The target is a VRR-NUC domain-containing protein from Bacillota.

Target sequence: MLEREVEKYFKEQVENTSSYCLKFTSPGTRGVPDRIVVSDRGVFFVELKRPKGGRLSPWQRRWRKKFRDLGHEVIVIHDKEGVDDFVNCYLA

Starting nanobody (VHH), numbered sequentially along the chain: QVQLVESGGGLVQAGGTLKLSCAASGSTSGIITMAWYRQAPGKQRELVASINFVNDIDYADSVKGRFTISKDNAENTLYLRMNSLKPEDTAVYYCKAYQHPNRRTVQYWGQGTQVTVSS

This is the structural model for those sequences.
Amino acid sequence: MLEREVEKYFKEQVENTSSYCLKFTSPGTRGVPDRIVVSDRGVFFVELKRPKGGRLSPWQRRWRKKFRDLGHEVIVIHDKEGVDDFVNCYLA
Amino acid sequence: QVQLVESGGGLVQAGGTLKLSCAASGSTSGIITMAWYRQAPGKQRELVASINFVNDIDYADSVKGRFTISKDNAENTLYLRMNSLKPEDTAVYYCKAYQHPNRRTVQYWGQGTQVTVSS
Repeated sequence: MLEREVEKYFKEQVENTSSYCLKFTSPGTRGVPDRIVVSDRGVFFVELKRPKGGRLSPWQRRWRKKFRDLGHEVIVIHDKEGVDDFVNCYLA
Repeated sequence: QVQLVESGGGLVQAGGTLKLSCAASGSTSGIITMAWYRQAPGKQRELVASINFVNDIDYADSVKGRFTISKDNAENTLYLRMNSLKPEDTAVYYCKAYQHPNRRTVQYWGQGTQVTVSS
């Protein structure tokens, strides 16, 4: 299963709730989280990786550390089951 | 509120093994990630390992291959198995949880457990 397939599924499942799944970018900066999820249950930062061999890059690890130092988690999800768990636990 | 209580620290000789536990209690639904941090005297607190609710695991480079993080969801308990311990692993080890119970993520810390590795 490709990373793009996990990303498409994530967006679809998030948007089937009353939530927005937006691409998160910071021009000129590498490794910010892939997605911001905006919901009536709060805001989430999410990294989506393929099931086989998907890992955070060194830049993504550095940014996750920076986010965590300020009290914000970056949620890493690898597959459709993880997407379903996220949606059911935090958005439904 | 979530309460985190660490145990399993102690004095061990270099090359030895310890297993730390962190029991989570209280209103524990919505825990996203649990982690072990450590702080040596005069140093900043640093991440050792983390595991999220879908079992994504991250280790500090200095402990990869020697330490193993795991969790028991039924017991709300986080573990850290530490093998091949070195004097540089000497620190207070803290349990941390990120929880999203409603509209925002909150953090909780345990009180810490001392690990001392002698040569």

All structures and binding outcomes described here are computed predictions rather than measurements.

## Variant 1: Gly30Tyr + Asp56Gln

The Gly30Tyr + Asp56Gln variant is predicted to lose much of its affinity relative to the starting design, which remains the reference. In that design, Gly30 of CDR1 hydrogen-bonds through its backbone to target Tyr90. Asp56 of CDR2 forms a salt bridge with target Arg64, lies against Val76 and hydrogen-bonds to His78. The variant cannot be placed reliably on the target, so we cannot tell whether the added ring or the longer, neutral glutamine is responsible.

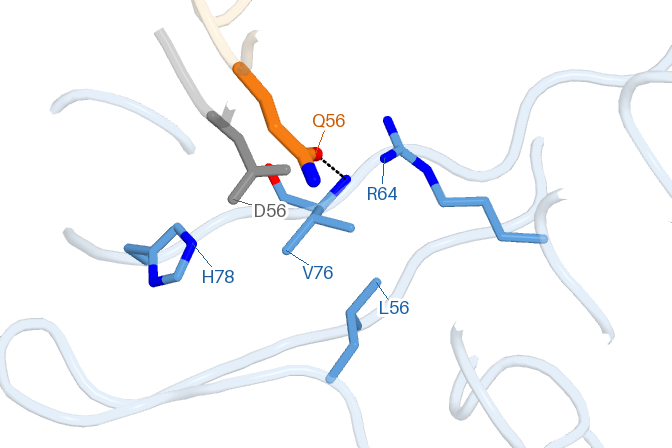
Asp56Gln near target Leu56, Arg64, Val76 and His78, with the old side chain gray, the new one orange and target residues blue. Only one of the repeated predictions is pictured each time, with dashes for its possible hydrogen bonds; only those that persist from model to model count as bonds in the text.

## Variant 2: Asp56Val + Tyr98Phe

Given Asp56Val + Tyr98Phe, the model expects improved binding, and this variant becomes the reference. Val56 gives up the salt bridge and hydrogen bond but still rests against target Val76 and His78. In CDR3, Phe98 keeps the tyrosine's contacts with target Arg68, Gly71 and Glu73 and also reaches His72. Elsewhere, binder Asp61 loses its salt bridge to target Arg61.

Both substitutions remove polar groups, which are costly to take out of water. That may explain the gain, though neither can be credited alone.

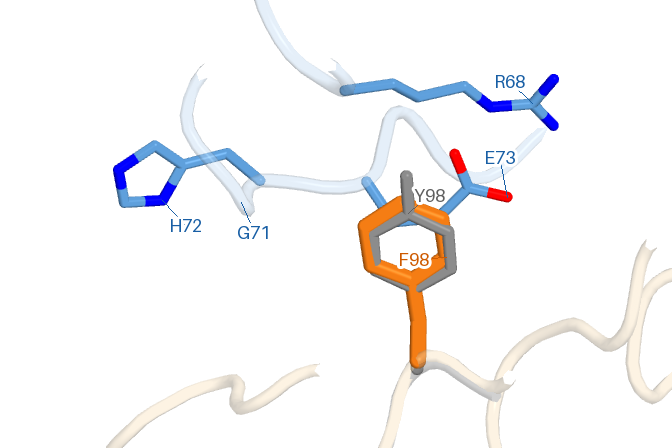
Tyr98Phe beside target Arg68, Gly71, His72 and Glu73.

## Variant 3: Thr33Ser

The predicted effect of Thr33Ser is weaker binding, so it is not kept. Thr33 in CDR1 both hydrogen-bonds to target Glu73 and fits closely against it, while serine retains only the bond. Binder Lys64 also comes near the like-charged target Arg55. Threonine's methyl group may help by filling space or steadying the hydroxyl.

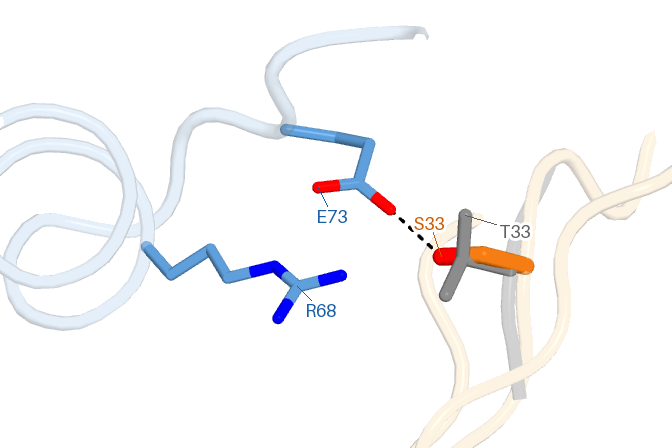
Thr33Ser beside target Arg68 and Glu73.

## Variant 4: Ile32Thr + Tyr59Ile

The Ile32Thr + Tyr59Ile variant is expected to lose a great deal of affinity and is dropped. In the reference, Ile32 of CDR1 nestles against target Ile75 and Tyr90, and Tyr59 of CDR2 makes a backbone hydrogen bond to target Arg61. No dependable complex emerges for the variant. A smaller, polar threonine plausibly suits that hydrophobic patch poorly, but the change at 59 may contribute too.

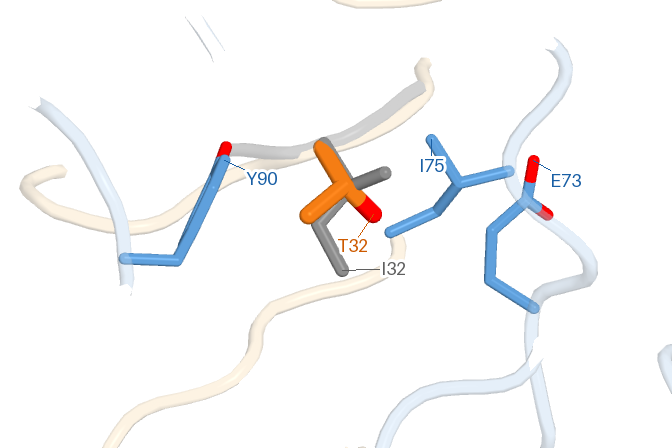
Ile32Thr beside target Glu73, Ile75 and Tyr90.

## Variant 5: Asp58Glu + Gln107Asp

With Asp58Glu + Gln107Asp, the model expects greatly diminished binding, and the reference stands. Asp58 in CDR2 forms salt bridges with Arg61 and Arg64 on a target helix, whereas Gln107 in CDR3 only grazes target Arg68 and Gly71. The variant's position on the target is uncertain. Glutamate keeps the charge but holds it farther out, which could spoil the pairing. The new charge at 107 is another possible cause.

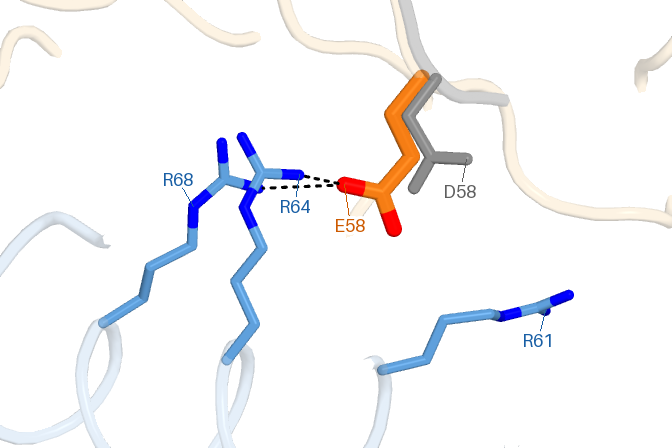
Asp58Glu beside target Arg61, Arg64 and Arg68.

## Variant 6: Val54Ile + Asp58Asn

Val54Ile + Asp58Asn is predicted to make binding much weaker and is set aside. Val54 in CDR2 sits against target Gly82 and Asp85, where a larger side chain might be crowded. Asparagine resembles Asp58 in shape but lacks the charge to form salt bridges with the target arginines. Either could matter, and no reliable arrangement is found that would distinguish them.

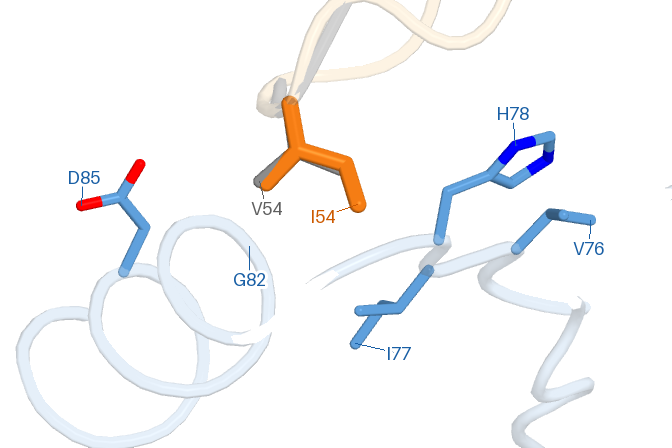
Val54Ile, with the variant laid onto the earlier design's pose, near target Val76, Ile77, His78, Gly82 and Asp85.

## Variant 7: Gly30Ala + Arg103Lys

The Gly30Ala + Arg103Lys variant is predicted to keep about the affinity of the reference and does not replace it. Ala30 loses the backbone hydrogen bond to target Tyr90 and only brushes that residue. In CDR3, Lys103 lies along target Arg41 as the arginine does, but lacks its hydrogen bond to the Asp40 backbone. Binder Gln107 settles against target Gly71, and binder Lys64 nears target Arg55. The lost bonds may be individually dispensable, or other changes may offset them.

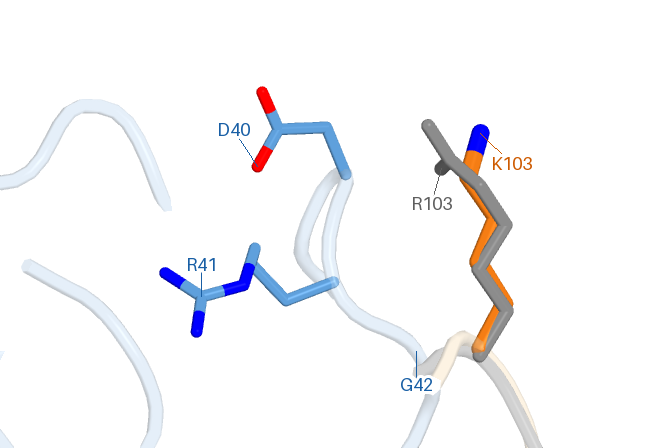
Arg103Lys beside target Asp40, Arg41 and Gly42.

## Variant 8: Phe53Leu

Given Phe53Leu, the model expects sharply diminished binding, so phenylalanine stays. Phe53 in CDR2 fits among target Ile75, Asp85, Phe86 and Tyr90, a largely hydrophobic site between a strand and a helix. With leucine, the model finds no convincing complex. Since this is the only substitution, it suggests that hydrophobicity is insufficient here and that the ring's size and flat shape matter.

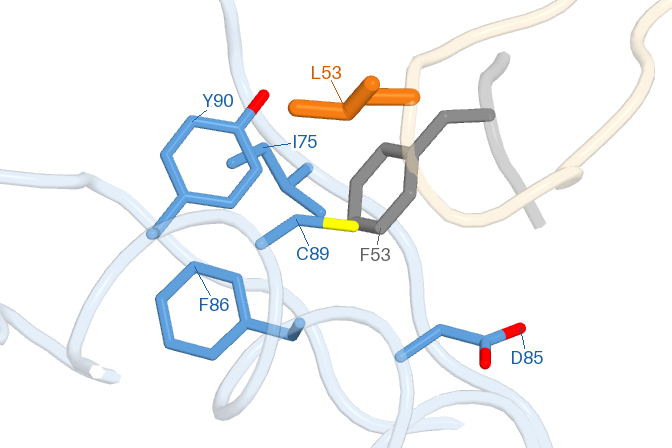
Phe53Leu among target Ile75, Asp85, Phe86, Cys89 and Tyr90.

## Variant 9: Asp58Glu + Thr105Gly

The expected effect of Asp58Glu + Thr105Gly is far weaker binding, and neither substitution is kept. Thr105 in CDR3 has only slight contact with target Gly71, although glycine could loosen the loop. Again the complex is uncertain. Glu58 has now fared badly alongside different partners, which suggests, without isolating it, that target Arg61 and Arg64 prefer the shorter aspartate.

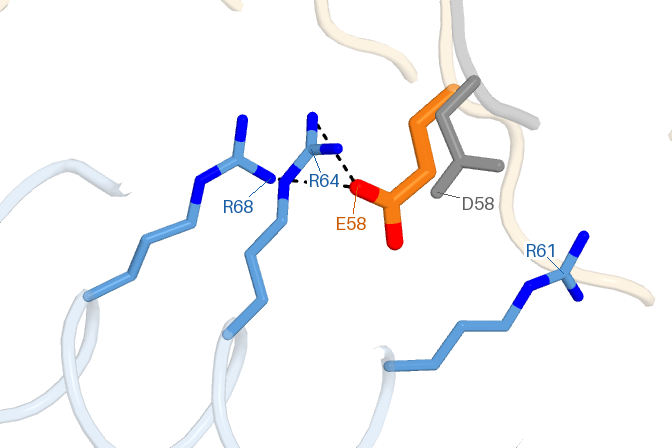
Asp58Glu near target Arg61, Arg64 and Arg68.

## Variant 10: Phe53Tyr

The Phe53Tyr variant is predicted to lose much of the reference's affinity and is discarded. The nanobody adopts a different pose. Residue 53 leaves the site formed by target Ile75, Asp85, Phe86 and Tyr90 to lie against Gly71, His72 and Glu73, hydrogen-bonding to the Glu73 backbone. The original site probably lacks room or a partner for the hydroxyl. Together with the leucine result, this points to a close match with phenylalanine.

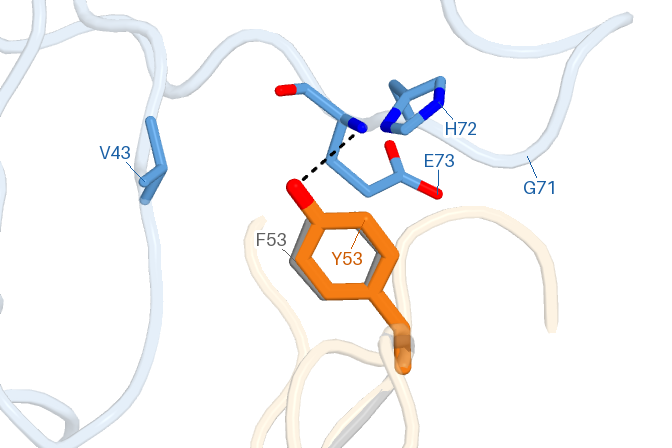
Phe53Tyr, with the old binder laid onto the new pose, near target Val43, Gly71, His72 and Glu73.

## Variant 11: Val54Ile + Tyr59Arg

For Val54Ile + Tyr59Arg, the model expects binding to be greatly diminished, leaving the reference unchanged. The variant has no trustworthy placement. Isoleucine may again crowd target Gly82 and Asp85. Arginine at 59 could still make the backbone hydrogen bond, but it brings positive charge toward target Arg61. Neither position has been changed alone, so both explanations remain open.

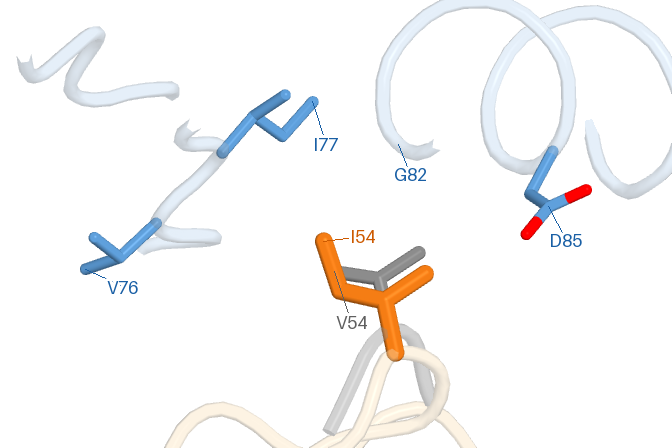
Val54Ile near target Val76, Ile77, Gly82 and Asp85.

## Variant 12: Thr33Ser + Thr105Ser

Thr33Ser + Thr105Ser makes the modelled binding much weaker and is not carried forward. Locally little changes: Ser33 here keeps both its hydrogen bond and its close contact with target Glu73, and Ser105 skims Gly71 and His72.

The larger shifts lie elsewhere. Binder His100 gains contact with target Gly42 and a hydrogen bond to the Val43 backbone, and binder Gln107 meets target Gly71. However, binder Gly30 loses its bond to target Tyr90, and binder Asp58 loses its salt bridge to target Arg61 and its close fit against Arg64. These losses may explain why the pair fares worse than Thr33Ser alone.

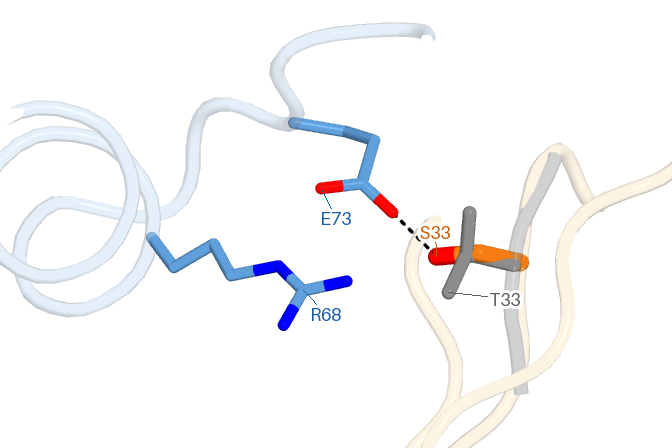
Thr33Ser near target Arg68 and Glu73.

## Variant 13: Arg103Phe

The Arg103Phe variant is expected to lose a large part of its affinity, so arginine is retained. Phe103 lies against target Asp40 and Arg41, and a backbone-to-backbone hydrogen bond with Arg41 replaces the bond to Asp40. Meanwhile binder His100 loses its hydrogen bond to the target Arg41 backbone and its contact with Tyr90, although binder Gln107 gains contact with target Gly71. The ring seems to find its place at the expense of a neighbor in CDR3.

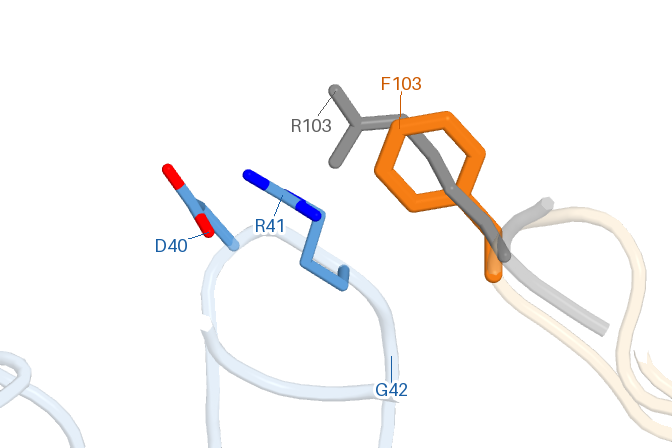
Arg103Phe beside target Asp40, Arg41 and Gly42.

## Variant 14: Thr105Asn + Gln107Leu

Given Thr105Asn + Gln107Leu, the model expects severely diminished binding, and the pair is dropped. Both original residues are peripheral, lightly touching the target around Gly71, yet the variant yields no dependable complex. The contacts do not explain this, though an effect on the shape of CDR3 is possible.

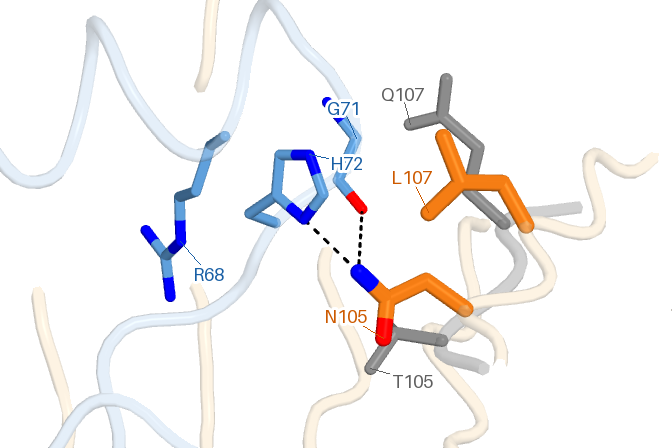
Thr105Asn + Gln107Leu near target Arg68, Gly71 and His72.

## Variant 15: Asn52Asp + Phe98Tyr

The predicted effect of Asn52Asp + Phe98Tyr is much weaker binding, so the reference holds. Asn52 in CDR2 hydrogen-bonds to the backbone of target Val76, and Phe98 covers target Arg68 and the Gly71–Glu73 loop. The variant cannot be positioned reliably. Tyr98 is accommodated in the starting design, so suspicion falls more on Asp52, which loses the amide's hydrogen-bond donor and brings a charge up to the target strand.

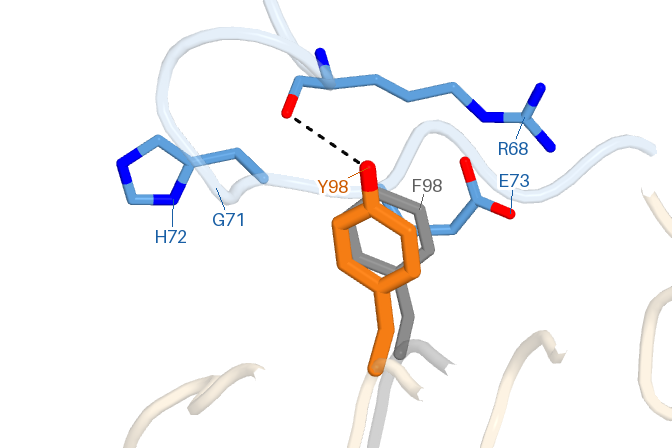
Phe98Tyr beside target Arg68, Gly71, His72 and Glu73.

## Variant 16: Gly30Lys

The Gly30Lys variant is predicted to gain affinity and becomes the reference. Lys30 keeps the backbone hydrogen bond to target Tyr90, lies along that residue and adds a hydrogen bond to the Cys89 backbone. A long, flexible side chain ending in an amine seems well suited to this helix end. Alanine is too short to do the same, and tyrosine may be too rigid, although both were tested only alongside other substitutions.

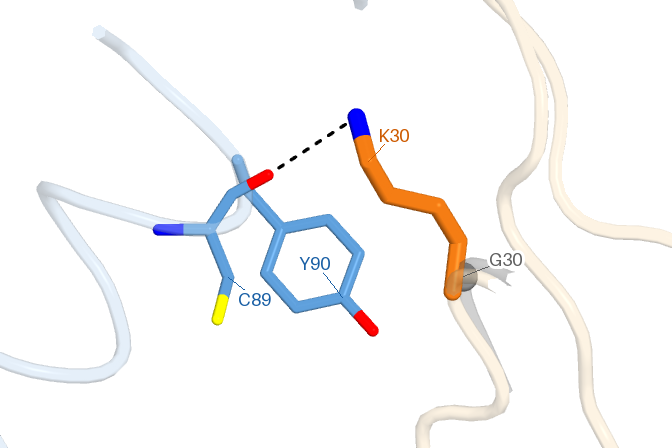
Gly30Lys beside target Cys89 and Tyr90.

## Variant 17: Ser50Phe + Asp58Tyr

With Ser50Phe + Asp58Tyr, the model expects far poorer binding, and both are rejected. Ser50 in CDR2 hydrogen-bonds to target Arg68, while Asp58 pairs with Arg61 and Arg64 on the same helix. No credible complex is obtained. Aromatic rings can stack with arginine, but here they probably crowd the helix while removing its small polar partners.

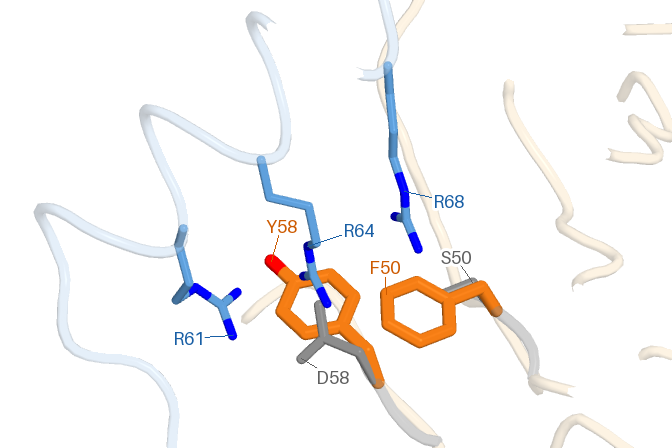
Ser50Phe + Asp58Tyr, with the variant laid onto the earlier design's pose, near target Arg61, Arg64 and Arg68.

## Variant 18: Arg103Asn

Arg103Asn is expected to weaken binding and is not kept. Arginine hydrogen-bonds to the backbone of target Asp40 and rests along Arg41, whereas the shorter asparagine makes only glancing contact with Asp40, Arg41 and Gly42. Considering lysine and phenylalanine as well, this loop appears to prefer a long, flexible, positively charged partner.

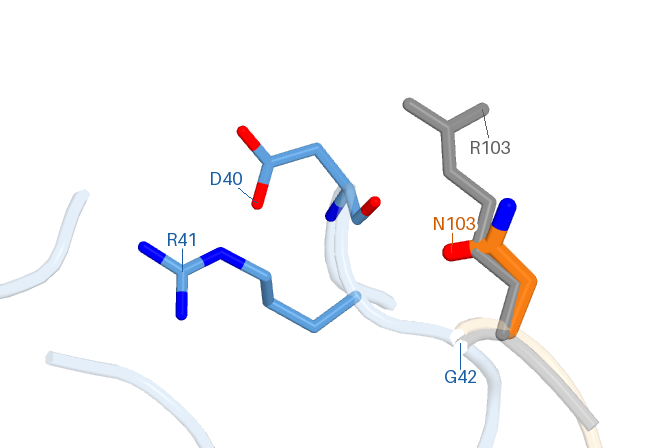
Arg103Asn beside target Asp40, Arg41 and Gly42.

## What the predictions favor

The best design overall is variant 16, which carries Gly30Lys + Asp56Val + Tyr98Phe and is predicted to bind far better than the start, with a confidently modelled interface.

Final sequence: QVQLVESGGGLVQAGGTLKLSCAASGSTSKIITMAWYRQAPGKQRELVASINFVNVIDYADSVKGRFTISKDNAENTLYLRMNSLKPEDTAVYYCKAFQHPNRRTVQYWGQGTQVTVSS

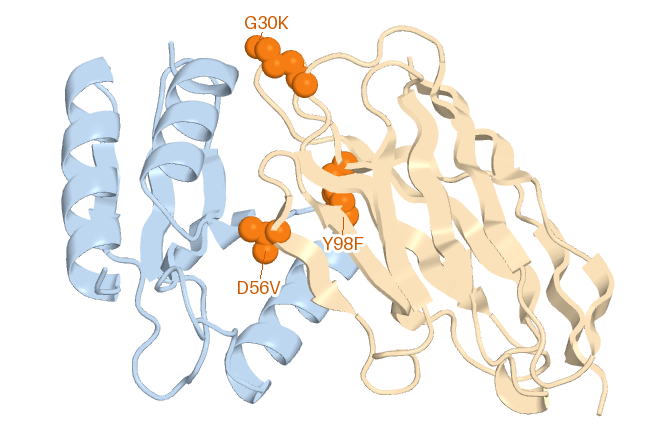
The whole final complex, with the target pale blue, the binder pale orange and the side chains that differ from the start as orange spheres.

The predictions favor a closely fitted hydrophobic center. Binder Phe53 occupies the site lined by target Ile75, Phe86 and Tyr90, with binder Ile32 alongside, and neither leucine nor tyrosine can stand in for the phenylalanine. Nonpolar Val56, against target Val76 and His78, and Phe98, against the Gly71–Glu73 loop, are favored as a pair.

Around this center, polar side chains of the right length are preferred. Binder Lys30 reaches target Cys89 and Tyr90, Thr33 meets Glu73, and Arg103 spans to Asp40 and Arg41, where lysine may also serve. Binder His100 links the target Arg41 backbone with Phe44 and Tyr90. The target's arginine-rich helix is matched by binder Asp58 at Arg61 and Arg64, and by binder Ser50 and Lys96 at Arg68. Binder Asn52 and Val54 also appear worth keeping, though, as with Ile32, Ser50 and Asp58, the evidence comes only from paired substitutions.

The predictions argue against serine at binder position 33 and against a short or aromatic residue at 103. More tentatively, they disfavor lengthening or neutralizing Asp58, adding bulk at 50 or 54, placing a negative charge at 52, and treating the peripheral positions 59, 105 and 107 as free to change.